Student: The target is the cryptic POLO box 1 domain of human PLK4: TLRSITSPLVAHRLKPIRQKTKKAVVSILDSEEVCVELVKEYASQEYVKEVLQISSDGNTITIYYPNGGRGFPLADRPPSPTDNISRYSFDNLPEKYWRKYQYASRFVQLVRSK

The starting binder is an antibody Fv: VH: EVQLVQSGAEVKKPGSSVKVSCKASGGFSKMSAISWVRQAPGQGLEWMGGIILFNGKTNYAQKFQGRVTITADESTSTAYMELSSLRSEDTAVYYCARSDVLDFLLDIWGQGTLVTVSS VL: NFMLTQPHSVSESPGKTVTISCTRSSGNILLDGAYWYQQRPGSAPTTVIYRGDKRPSGVPDRFSGSIDSSSNSASLTISGLKTEDEADYYCQSVDFSRGIYVFGGGTKLTVL

Predicted starting complex, target first:
Amino acid sequence: TLRSITSPLVAHRLKPIRQKTKKAVVSILDSEEVCVELVKEYASQEYVKEVLQISSDGNTITIYYPNGGRGFPLADRPPSPTDNISRYSFDNLPEKYWRKYQYASRFVQLVRSK
Amino acid sequence: EVQLVQSGAEVKKPGSSVKVSCKASGGFSKMSAISWVRQAPGQGLEWMGGIILFNGKTNYAQKFQGRVTITADESTSTAYMELSSLRSEDTAVYYCARSDVLDFLLDIWGQGTLVTVSS
Amino acid sequence: NFMLTQPHSVSESPGKTVTISCTRSSGNILLDGAYWYQQRPGSAPTTVIYRGDKRPSGVPDRFSGSIDSSSNSASLTISGLKTEDEADYYCQSVDFSRGIYVFGGGTKLTVL
């Protein structure tokens, strides 16, 4: 499991922030949840194709694919969740999401060190 | 497209310092890190240190701690590496390289700067 | 910090397959990732594998990477060897908490 390799991220008491990277937008929301929006460029516009939203204690991961997987235009906040969401605990997170979770964890650590 | 362009080759005497520049032609992203990697003739790649642009934090390899200073100037999109107390074994090609601060791939490399230390 | 250990050299005939190992002495290479660079004389390194098993655009599919969590190692495999593959190959990993990059000592690949 992911727990055998690392501990859940902790985003308690961090102030909201939103930062663009090469492949994603990473943010800490007003709720203290951590959000990774994976973006792709199509026709010179950026679209959010996949969202991981992680609880402030790192133990609940919600994953959704905006607009039925077609993507939603990049905006100043994450797209609203759709009806087709997947939700996992930290202990049951599928391996295909582990690196994306770690991306969020690294962001939290970066923000704490500022 | 981003390119990293480094300052030209230098010849230095032992005991002196060298400062190499690395300009990002497309500008710096706050979510980038700039690393400095050197390579002595016939030797392998050796990471010296780097700077995270988001918060200005520097990290140095233990071997270079105390002799290397890495800085960045956002207004000119230029990073600098200064190595002091030069010795002949510091003769090497010095590269700058960029990564996403959350992903440690060094995806863009400068052309390299030869620094020769000789009496 | 940790060390990355690679063989100093490997050689193999054109058309054959070679595997270059990279063993991390401590920590967790699966979690921190492994990156592979090719370097020809006089040139800056270029990426052939990132995050253990991903190929950048333009890198032939005969280059592949893998991670073995039990031995804390990464491997670069080059199949269908060509003389143009003759180069030095470096693995890289990171100490994420300290922001420290580490390179292996490099492997000279000779294609006989």

Tutor: Every structure and outcome here is a computational prediction for the binding interface, not a measurement.

Student: Take H:K57R with L:N28S, numbering each chain sequentially, with H: for heavy, L: for light and no prefix for the target. H:K57 has no stable contact, and L:N28 rests against I5. Does the pair make the antibody bind better?

Tutor: No, predicted binding stays about the same, so the start remains the best design so far. H:R57 just grazes S113, while L:S28 lets go of I5. Probably neither contact counts for much.

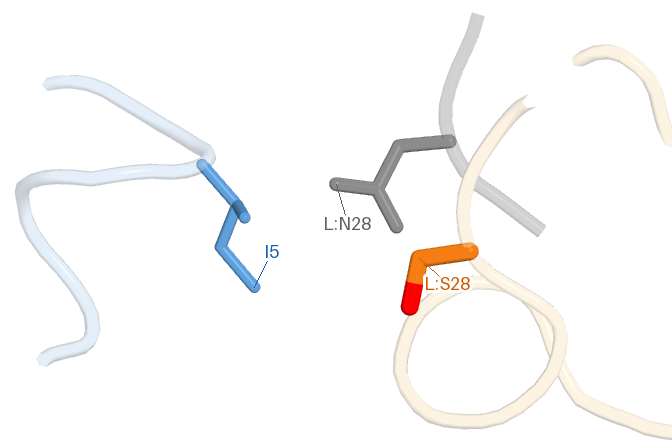
L:N28S near target I5, with the old side chain gray, the new one orange and target residues blue. Each close-up shows one of several predicted models, with close polar atoms joined by dashes; the text counts only contacts that most of the models share.

Student: Next come H:F54L, H:K57R and L:G99R. H:F54, in CDR-H2, lies against I17, Q19, L110 and K114; the other two make no lasting contact. Do these swaps strengthen or weaken the complex?

Tutor: They strengthen it slightly in the prediction, making this the best design so far. The smaller H:L54 keeps only L110, H:R57 brushes S113 and L:R99 brushes L110. Elsewhere, L:N28 now hydrogen-bonds to the S4 backbone and L:L30 meets I5. The contacts offer no clear explanation, and no single swap can take the credit.

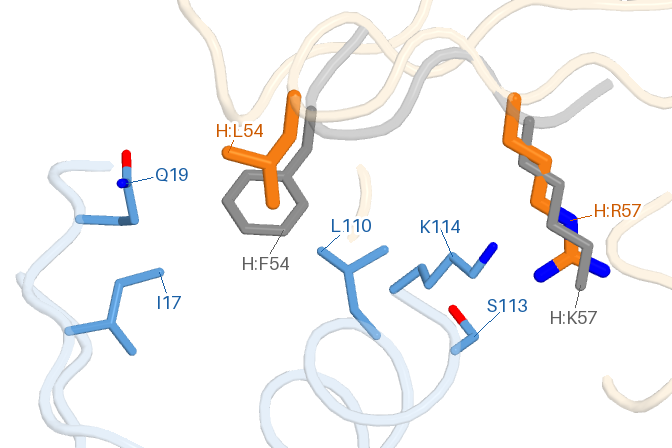
H:F54L and H:K57R with target I17, Q19, L110, S113 and K114.

Student: H:I52 grazes L110, H:L54 sits against it, and H:D100 in CDR-H3 hydrogen-bonds to Y103. Would you keep or drop a design with H:I52N, H:L54F and H:D100E?

Tutor: Either way; modelled binding hardly shifts, so these swaps are left behind. H:N52 still grazes L110, H:F54 recovers its wider patch, and the longer H:E100 adds hydrogen bonds to T21 and the K22 backbone. Losses elsewhere, including H:F104 against R106, may offset those gains.

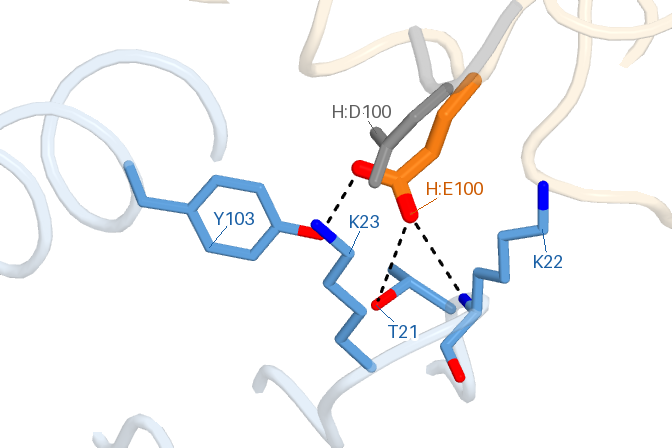
H:D100E with target T21, K22, K23 and Y103.

Student: L:L31, in CDR-L1, leans on I5 and makes backbone hydrogen bonds with Q102 and R106. Does L:L31K reduce affinity?

Tutor: No, predicted affinity seems steady, and leucine stays. The lysine touches L2 and I5 and retains the backbone bond with Q102. Its long carbon stem can probably stand in for leucine.

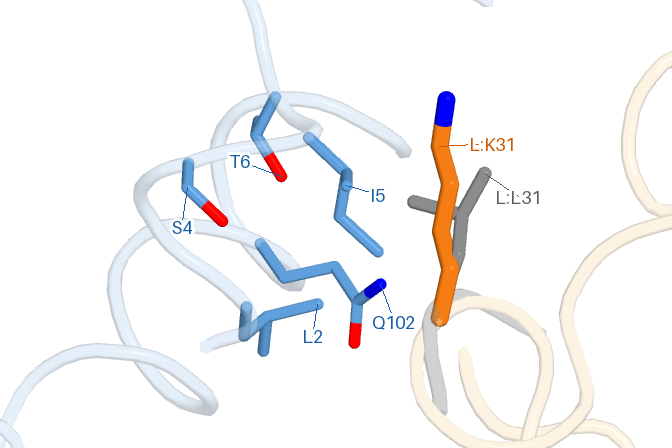
L:L31K with target L2, S4, I5, T6 and Q102.

Student: What affinity change is expected from H:I52T, L:N28S and L:L31P? Beforehand, H:I52 skims L110, L:N28 bonds to the S4 backbone, and L:L31 engages I5, Q102 and R106.

Tutor: A predicted decrease, so none carries forward. H:T52 still skims L110, L:S28 only brushes L2, and L:P31 touches Q102 but loses I5 and the backbone bonds. H:L102 also loses its backbone bond with R106. Proline restricts the backbone and has no amide hydrogen, which makes it the likeliest cause, though it is not tested alone.

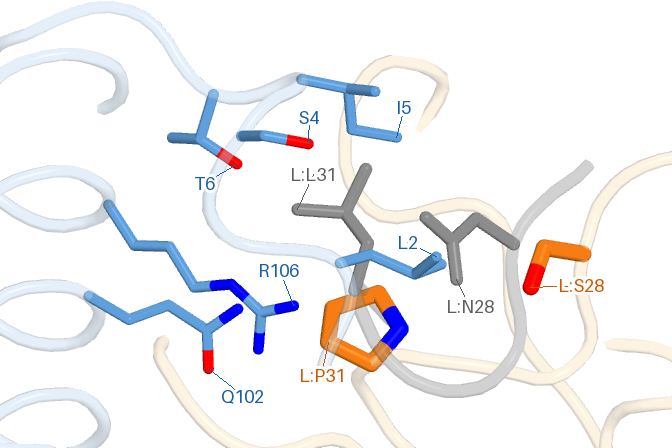
L:L31P and L:N28S with target L2, S4, I5, Q102 and R106.

Student: Now pair H:L105Y with L:L31F. H:L105 has no regular partner on the target, and L:L31 again starts with I5, Q102 and R106. Does this bind better?

Tutor: No, computed binding is about level, and the best design so far stands. H:Y105 finds no partner either, while L:F31 covers I5 and T6 and keeps the Q102 backbone bond. That site seems to accept quite different side chains if they preserve the I5 contact and the loop's backbone.

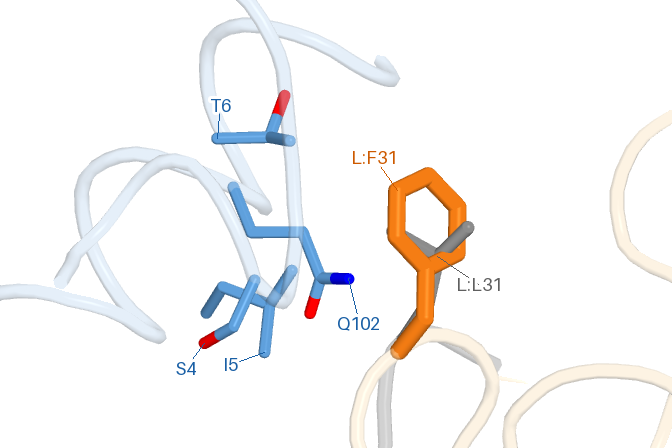
L:L31F with target S4, I5, T6 and Q102.

Student: H:L54 touches L110, H:D100 bonds to Y103, and L:L30 meets I5 and has a backbone bond with target R99. Do H:L54H, H:D100T and L:L30T strengthen or weaken the complex?

Tutor: They are predicted to weaken it greatly and are discarded. The antibody has no reliable placement, so its new contacts cannot be read. Making two hydrophobic contacts more polar while removing an acid from a basic interface could plausibly do this, but the effects cannot be separated.

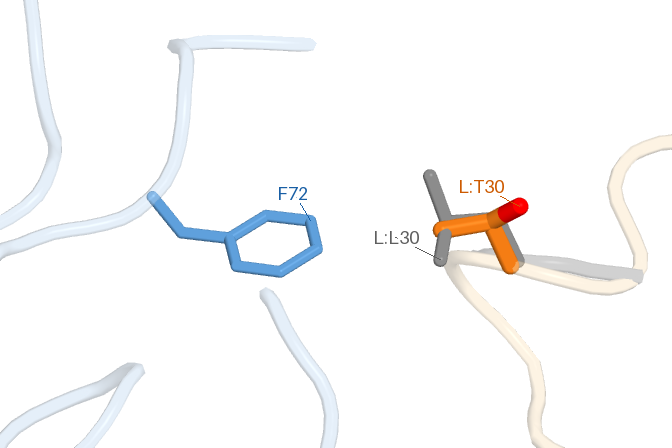
L:L30T with target F72, the old binder overlaid on the new pose.

Student: Would you keep or drop L:N28S by itself, given the asparagine's hydrogen bond to the S4 backbone?

Tutor: Either way; predicted binding barely moves, and asparagine remains. The shorter serine makes no lasting contact, which suggests that the bond is dispensable, perhaps because water can replace it.

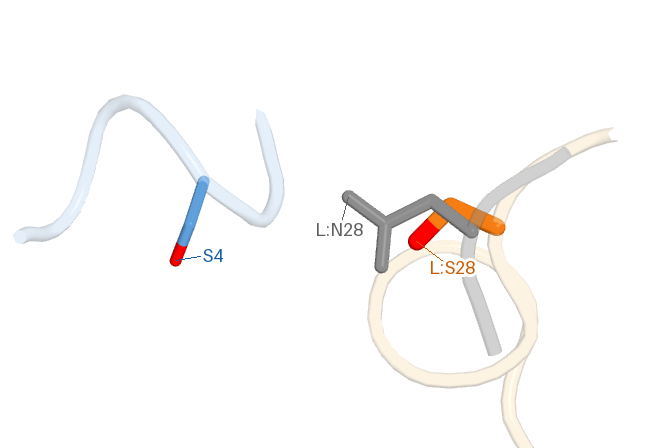
L:N28S with target S4.

Student: H:S32, in CDR-H1, has no consistent contact with the target. Does H:S32E reduce affinity?

Tutor: No, predicted affinity seems to rise slightly, and this becomes the best design so far. The glutamate has no consistent contact either. Longer-range attraction to target lysines such as K22 is a possible reason, but only an inference.

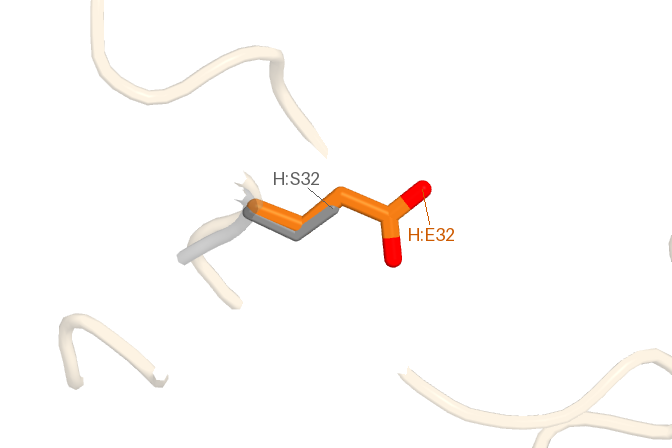
H:S32E, with no target residue near enough to draw.

Student: H:M31 nestles among Q19, K20, T21, F107 and L110, while H:R57 grazes S113 and L:D32 grazes R106. What change is expected from H:M31Y, H:R57W and L:D32P?

Tutor: A large decrease in predicted affinity, so all three are dropped. The pose is too uncertain to assign contacts. A rigid tyrosine may not fit where flexible methionine does, although the bulky tryptophan or a proline in CDR-L1 could also be responsible.

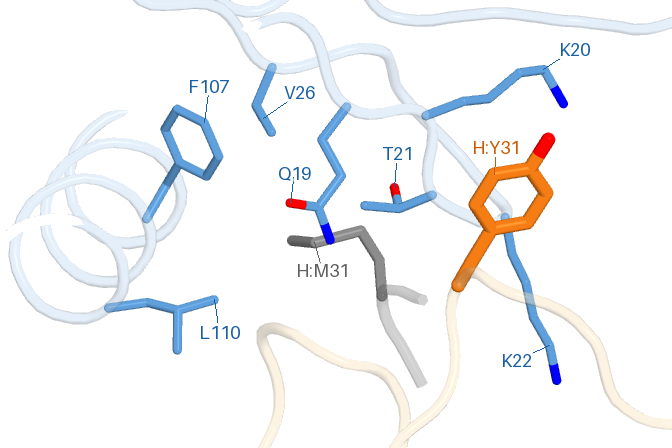
H:M31Y with target Q19, K20, T21, K22, V26, F107 and L110.

Student: H:L54 rests on L110 alone, and H:D107 in CDR-H3 scarcely reaches K22. Do H:L54F and H:D107E improve binding?

Tutor: Yes, predicted binding goes up slightly, and both join the best design so far. The ring spans I17, Q19 and L110, and H:E107 forms a salt bridge with K22, which no longer sits close to the positive H:R98. Broader packing and the acid's longer reach may both contribute.

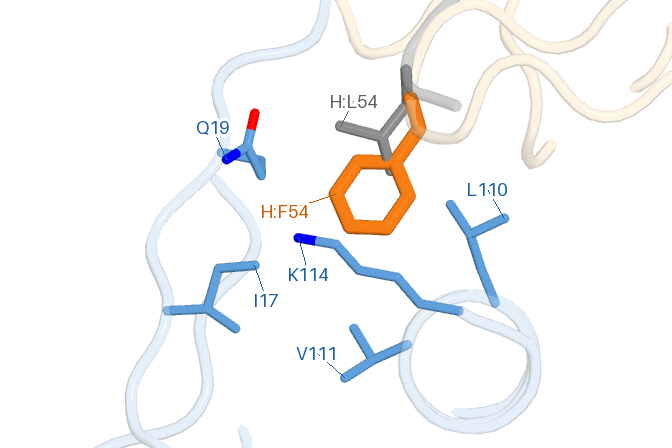
H:L54F with target I17, Q19, L110, V111 and K114.

Student: With H:E107 salt-bridged to K22, does the reversal H:E107D strengthen or weaken the complex?

Tutor: It does neither in the prediction, so glutamate stays. H:D107 loses K22, but H:E32 forms a salt bridge with it instead. One acid apparently covers for the other.

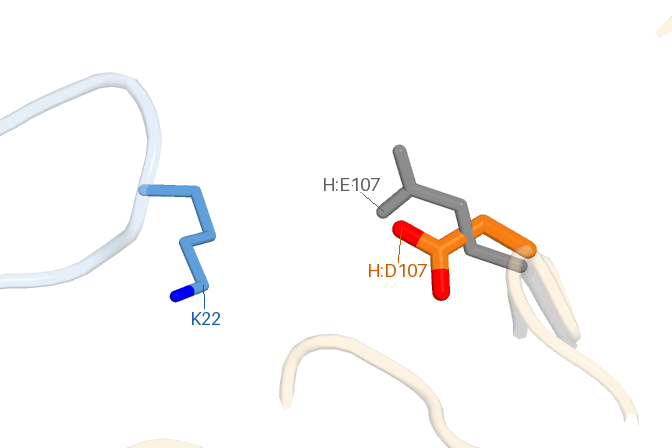
H:E107D with target K22.

Student: H:F54 covers I17, Q19 and L110, and L:N28 bonds to the S4 backbone. Would you keep or drop H:F54L with L:N28S?

Tutor: Either way; computed binding is much the same, and neither is adopted. H:L54 holds only L110 and L:S28 disengages, while H:R57 gains a hydrogen bond to the K114 backbone. That may compensate, or covering L110 may be most of what this position needs to do.

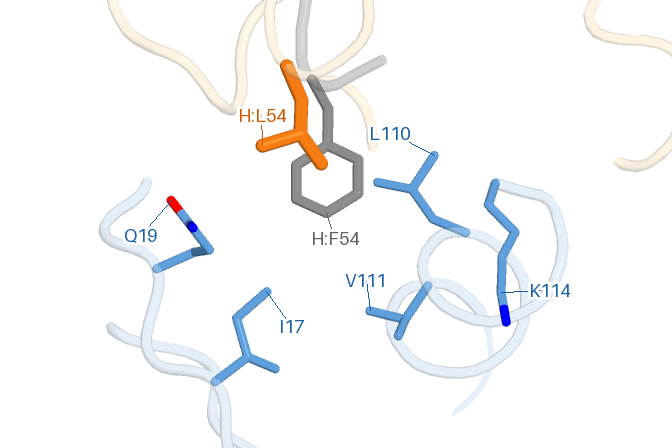
H:F54L with target I17, Q19, L110, V111 and K114.

Student: L:V94, in CDR-L3, makes no stable target contact. Does L:V94G reduce affinity?

Tutor: No, modelled affinity seems to increase slightly, and the swap is kept. Glycine makes no stable contact either, and H:F104 comes away from R106, so the contacts do not explain the gain.

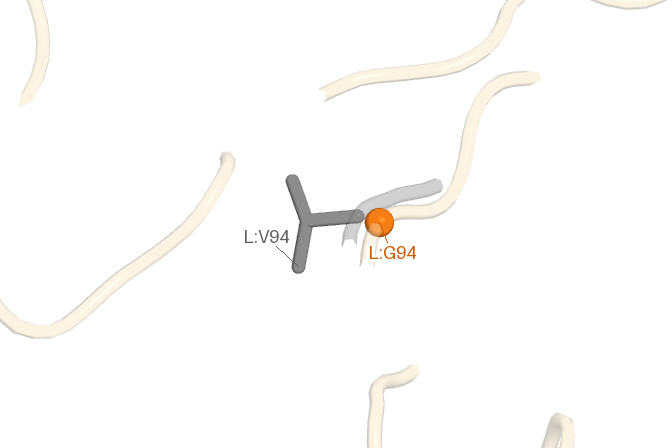
L:V94G, with no target residue close enough to show.

Student: Which design is best overall?

Tutor: The one carrying H:S32E, H:K57R, H:D107E, L:V94G and L:G99R. Each step is slight, yet it is predicted to bind far better than the start, with a confidently modelled interface.

Its sequence is: VH: EVQLVQSGAEVKKPGSSVKVSCKASGGFSKMEAISWVRQAPGQGLEWMGGIILFNGRTNYAQKFQGRVTITADESTSTAYMELSSLRSEDTAVYYCARSDVLDFLLEIWGQGTLVTVSS VL: NFMLTQPHSVSESPGKTVTISCTRSSGNILLDGAYWYQQRPGSAPTTVIYRGDKRPSGVPDRFSGSIDSSSNSASLTISGLKTEDEADYYCQSGDFSRRIYVFGGGTKLTVL

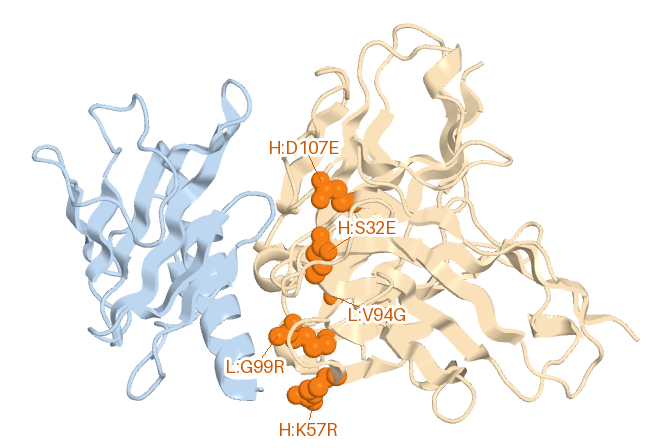
The final complex, with the target pale blue, the binder pale orange and side chains that differ from the start as orange spheres.

Student: So what does this target want from a binder?

Tutor: The predictions favor hydrophobic side chains over the helical face bearing Y103, F107 and L110 and the neighboring strands. H:M31 and H:L102 make the broadest contacts, supported by H:V101, though none is varied alone. At H:54, either phenylalanine or leucine serves.

Around that core, they favor acids: H:D100 bonding to Y103, and H:E107 or H:E32 within reach of K22. On the light chain, L:F96 lies against R106 and Q109, while L:L30 and L:L31 cover I5 and make backbone bonds with target R99 and Q102. L:31 accepts leucine, lysine or phenylalanine, and L:28 accepts asparagine or serine.

The predictions disfavor designs with proline at L:31 or L:32, bulky aromatics at H:31 and H:57, or polar replacements at H:54 and L:30 alongside loss of the H:100 acid. Each of those warnings comes from combined swaps, so it applies most firmly to the combination.